# Shaping a minibinder for 4-oxalocrotonate tautomerase

The target is 4-oxalocrotonate tautomerase from Alphaproteobacteria. Its site combines an N-terminal strand available for backbone pairing, the nonpolar face of a helix, and a later stretch of helix and loop bearing arginines.

Target sequence: MPHIDIAYFDKELTETQLAQLDKDLTQVICTCLKVPASAVSIGLEPVAPDVWNTQIALPRIVTRAASLLRQPDYPLPKPDTAHQTKDI

Starting binder, 92 residues: GLPNVPPIEIDDFLEFVRGMREDAAREAARLEAEGLDTPEGRRAALRRVLKRQADKYPPIVLDLKITDKSMDLTIIVPLRPDGMPASLAANN

Every structure and change in binding here is computed, not measured in the lab. Each variant makes swaps in the template, the best binder so far.

## 1. K65Y and I66L

Problem: Is this binder improved by K65Y with I66L?

Solution: It appears not; predicted binding hardly changes. On the binder's first strand, K65 sits near the like-charged target R64, and I66 rests against target L33. Neither replacement keeps a steady contact, so relieved repulsion may offset lost packing, or both may matter little.

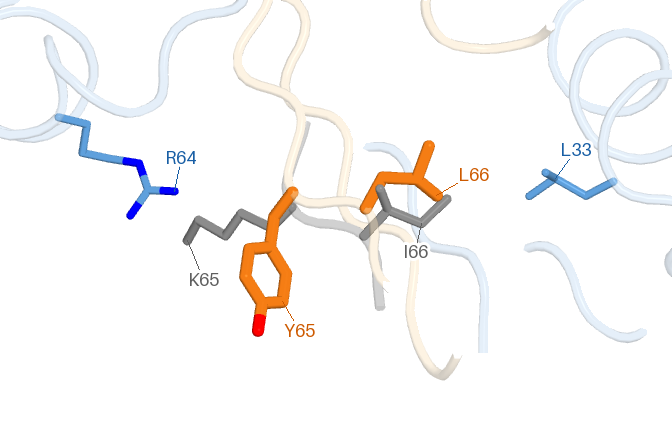
K65Y and I66L, with old side chains gray, new ones orange, and target L33 and R64 blue. Throughout, dashed lines are the polar contacts of just the one model drawn; a bond that most other predictions lack is treated as absent in the text.

## 2. V61T

Problem: Compared with the template, does V61T improve binding?

Solution: Yes, predicted binding improves, and this variant becomes the template. Like valine, threonine at this first-strand position touches target I61, L68 and P72, while binder P58 gains a backbone hydrogen bond to target D73. A hydroxyl without added bulk may suit the edge of this loop.

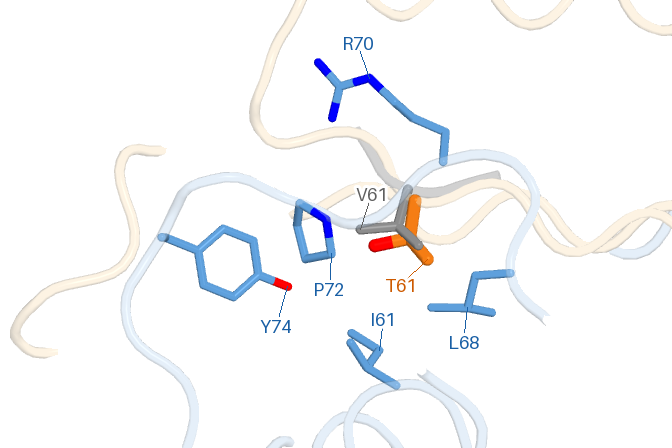
V61T beside target I61, L68 and P72.

## 3. L14Q and Y57L

Problem: Could you tell me whether L14Q with Y57L improves affinity?

Solution: No, predicted affinity is steady. Binder L14, in the first helix, lies against target Q20 and L21, which glutamine only grazes. Binder loop position 57 brushes target R70 either way. Neither original side chain seems essential.

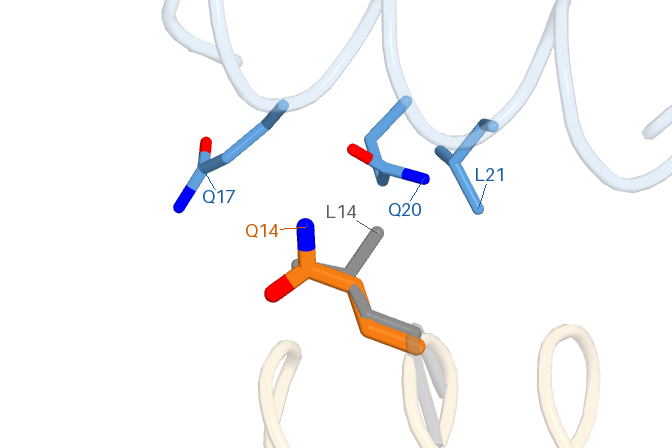
L14Q facing target Q17, Q20 and L21.

## 4. L50K and T61F

Problem: How does L50K with T61F look for binding?

Solution: Poor; modelled binding deteriorates. Lysine in the binder's second helix gives up leucine's contact with target L69. Phenylalanine keeps target I61 but loses L68 and P72. Charge at a nonpolar contact, excess bulk, or both could be responsible.

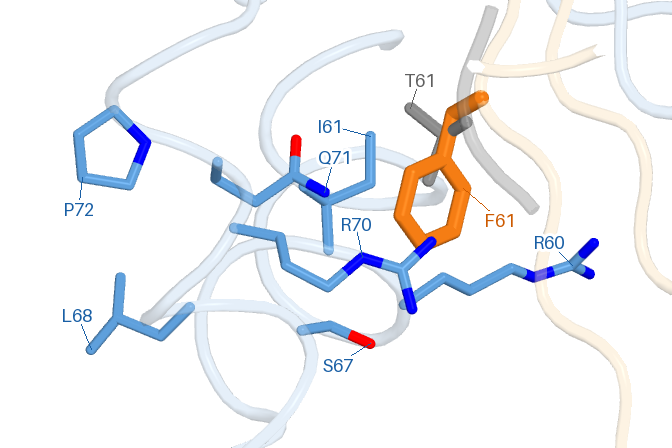
T61F among target I61, L68 and P72.

## 5. D72Y

Problem: Evaluate D72Y: better binder, worse binder, or equivalent?

Solution: Equivalent, by prediction. Aspartate on the binder's second strand scarcely reaches target H3, whereas tyrosine settles against it. Extra contact need not bring a benefit.

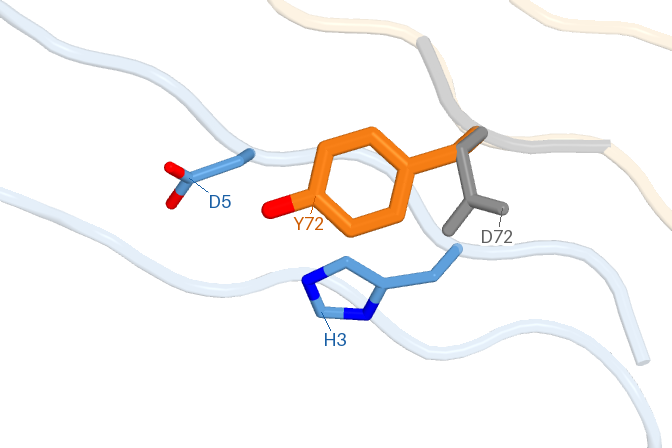
D72Y near target H3 and D5.

## 6. I60E and T61L

Problem: Is the binder improved by I60E with T61L?

Solution: It appears not; predicted binding worsens sharply. Binder loop position 60 only skims the target before and after. Leucine loses threonine's contact with target L68, and the backbone bond from binder P58 to target D73 disappears. Either swap might unsettle this stretch.

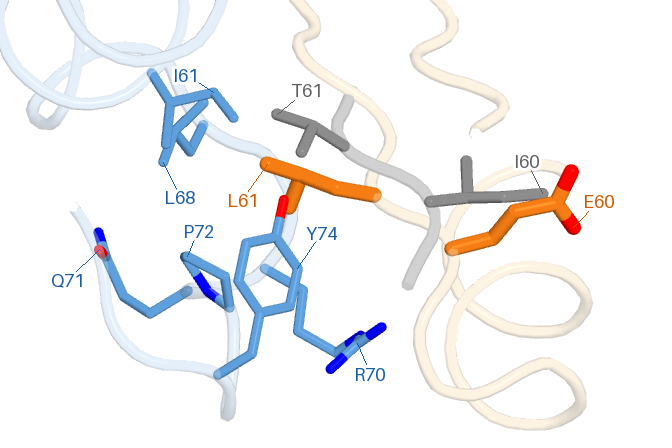
I60E and T61L alongside target L68, R70 and P72.

## 7. P58Q and M71W

Problem: Against the template, does P58Q with M71W bind better?

Solution: No, predicted binding declines. Glutamine preserves the binder loop's backbone bonds to target R70 and D73. On the binder's second strand, tryptophan keeps methionine's contacts with target P2 and L33 but loses I29. The rigid ring may fit poorly, though removing proline could also matter.

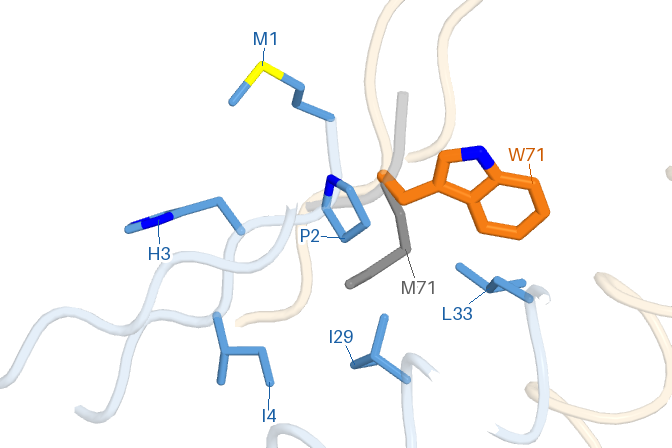
M71W beside target P2, I29 and L33.

## 8. P58R and D63N

Problem: Can you say whether P58R with D63N raises affinity?

Solution: No, predicted affinity drops steeply. Arginine trades proline's backbone bond to target D73 for a salt bridge, but brings positive charge near target R70. Asparagine, on the binder's first strand, gains hydrogen bonds yet forfeits the salt bridge to target R64. Both swaps plausibly worsen the charge match.

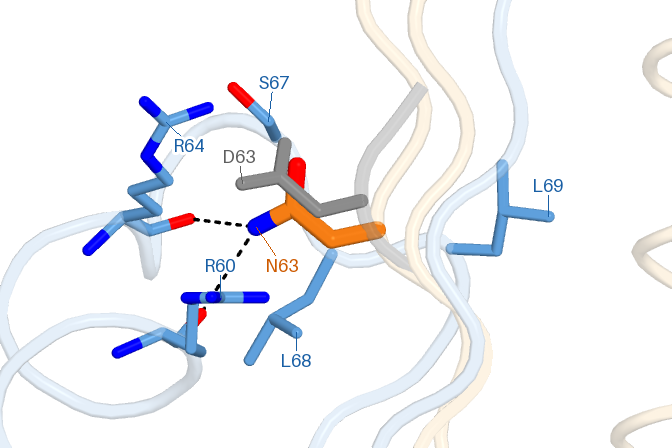
D63N near target R60, R64, S67 and L68.

## 9. F13Y and L64W

Problem: How do F13Y and L64W look together?

Solution: Unfavorable; computed binding weakens. Binder F13, in the first helix, touches target I6 and L21, while tyrosine keeps only L21. Binder position 64 meets target L69 either way. A hydroxyl in a nonpolar patch or tryptophan's bulk may be the cost.

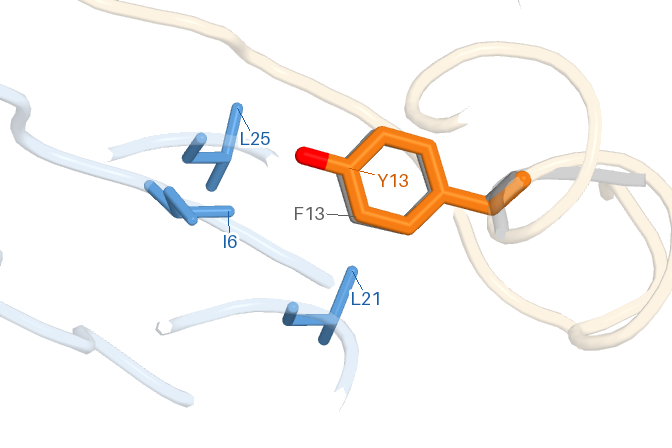
F13Y facing target I6, L21 and L25.

## 10. A28V

Problem: Is A28V better, worse, or equivalent?

Solution: The prediction is equivalent. Alanine in the binder's first helix grazes target T31 and K34. Valine presses more closely on T31, but binder R42 loses contact with target L33, perhaps an even trade.

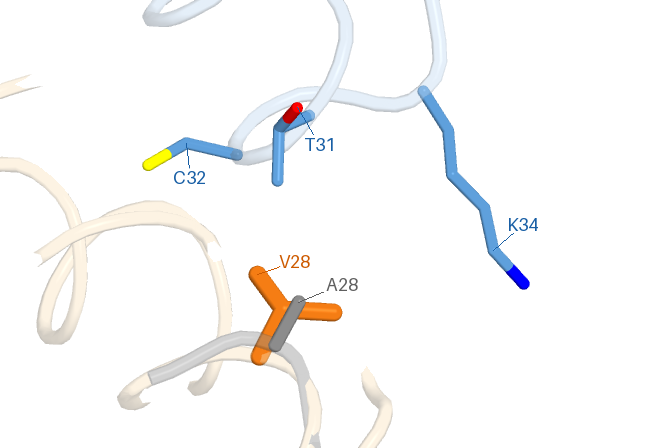
A28V near target T31, C32 and K34.

## 11. I76V

Problem: Does I76V improve the binder?

Solution: Apparently not; predicted binding worsens. Both side chains reach from the binder's second strand to target W52, I56 and I61. Valine is one carbon smaller and probably fills this hydrophobic patch less completely.

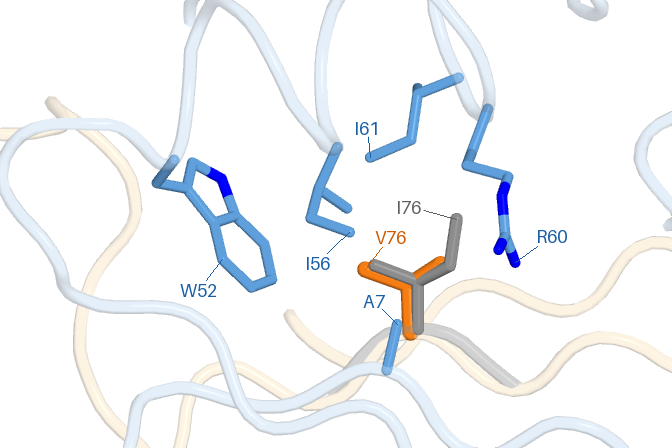
I76V against target W52, I56 and I61.

## 12. K65M and L79Q

Problem: Does K65M with L79Q bind better than the template?

Solution: No, predicted binding declines greatly. Methionine removes a positive charge near target R64. Binder L79, in a loop, lies against target Y8 and K11, whereas glutamine shifts to target F9. Losing K65 is tolerated in variant 1, so suspicion falls on the lost leucine packing, although neither swap is tested alone.

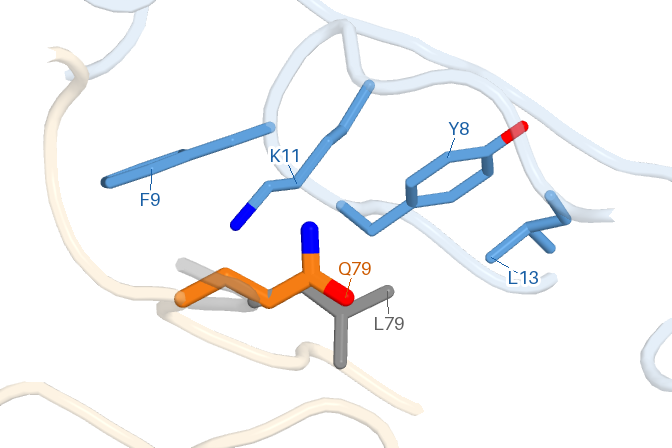
L79Q beside target Y8, F9 and K11.

## 13. I10T

Problem: Would you expect I10T to improve affinity?

Solution: No, modelled affinity holds steady. Isoleucine in the binder's first helix touches target K11, L13 and Q17. Threonine instead hydrogen-bonds to target K11, which may compensate.

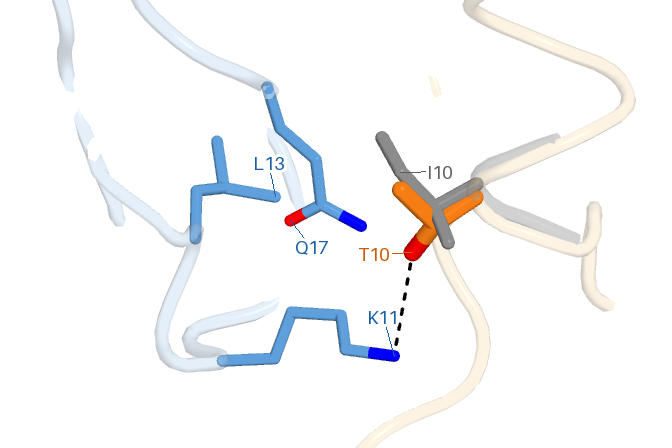
I10T near target K11, L13 and Q17.

## 14. P58L and M71F

Problem: How does P58L with M71F look?

Solution: Poor; predicted binding deteriorates. Leucine loses proline's backbone bonds to target R70 and D73, while phenylalanine retains methionine's contacts with target P2, I29 and L33. A loosened binder loop is plausible, but the ring may contribute too.

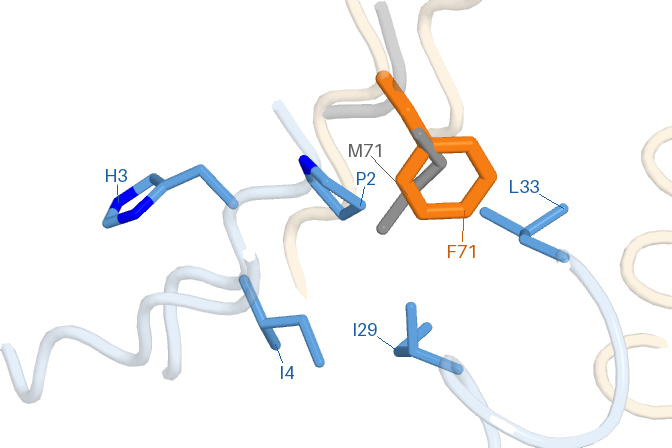
M71F among target P2, I29 and L33.

## 15. A24K and M71I

Problem: Evaluate A24K with M71I: better, worse, or equivalent?

Solution: Worse, by prediction. In the binder's first helix, lysine keeps alanine's contact with target T31 but exchanges V28 for C32. Isoleucine keeps target L33 and loses P2 and I29. Its shorter reach, or lysine's size and charge, could explain the decline.

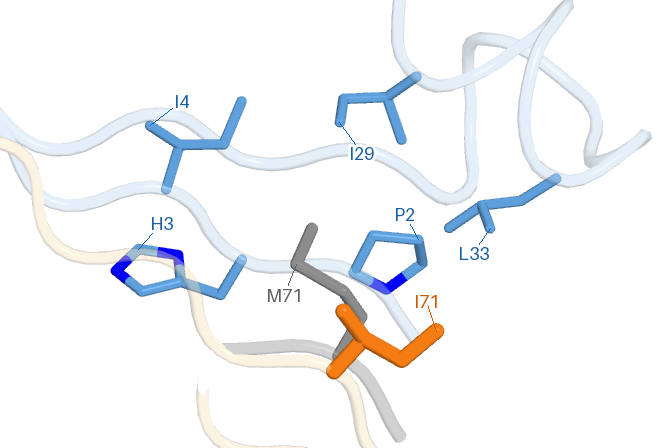
M71I near target P2, I29 and L33.

## 16. A54K

Problem: Is this binder improved by A54K?

Solution: It appears not; computed binding worsens. Both residues, in the binder's second helix, touch target R70 and hydrogen-bond to it through the backbone. The contacts offer no clear explanation, though lysine beside arginine may be electrostatically unfavorable.

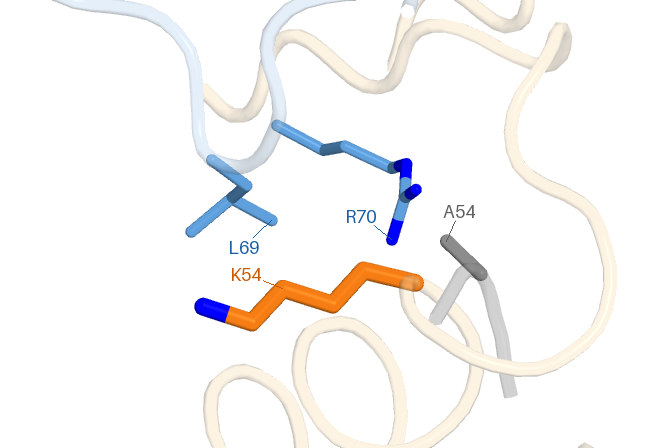
A54K beside target L69 and R70.

## 17. L2P and T74S

Problem: Compared with the template, does L2P with T74S improve binding?

Solution: Yes, predicted binding improves, and both swaps are kept. Proline in the binder's N-terminal loop drops leucine's contact with target P49. Serine on the second strand, like threonine, only brushes target D5. These contacts do not explain the gain, and neither swap can be credited alone.

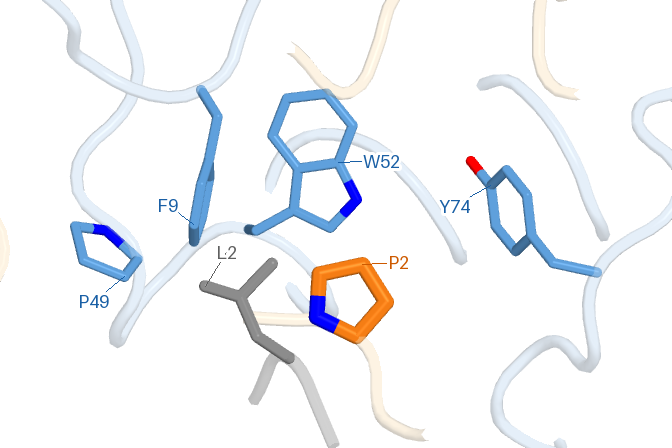
L2P with target F9, P49, W52 and Y74.

## What this target wants

The best design carries V61T, L2P and T74S, and is predicted to bind far better than the start.

Final sequence: GPPNVPPIEIDDFLEFVRGMREDAAREAARLEAEGLDTPEGRRAALRRVLKRQADKYPPITLDLKITDKSMDLSIIVPLRPDGMPASLAANN

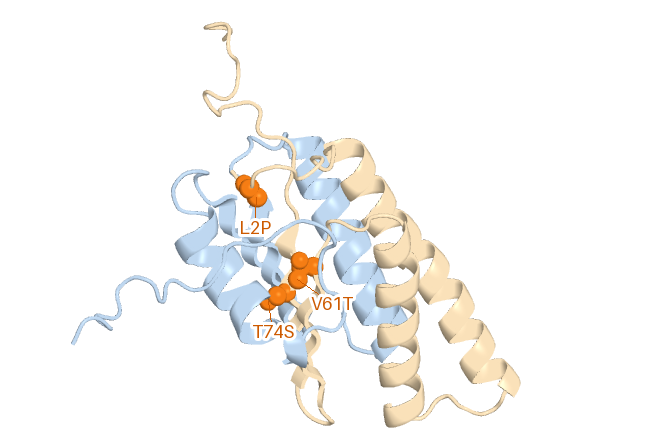
The final complex, with the target pale blue, the binder pale orange, and L2P, V61T and T74S as orange spheres.

The predictions favor a binder strand, positions 71 to 77, that pairs with the backbone of target H3, D5 and A7, supported by well-fitted nonpolar side chains. Isoleucine at binder 76 has the clearest evidence. Methionine at 71, leucine at 50 and 79, and phenylalanine at 13 look worth keeping, though their evidence comes from paired swaps.

Along target R64 to D73, the predictions favor small, polar threonine at binder 61 and alanine over lysine at 54. They probably also favor proline at 58 and aspartate at 63. Binder positions 10, 14, 28, 57, 66 and 72 tolerate the swaps tried.

The changes to avoid are added positive charge near target R70, a shorter side chain at binder 76 and, less certainly, bulk at binder 61 or polar groups in the nonpolar contacts at 13, 50 and 79.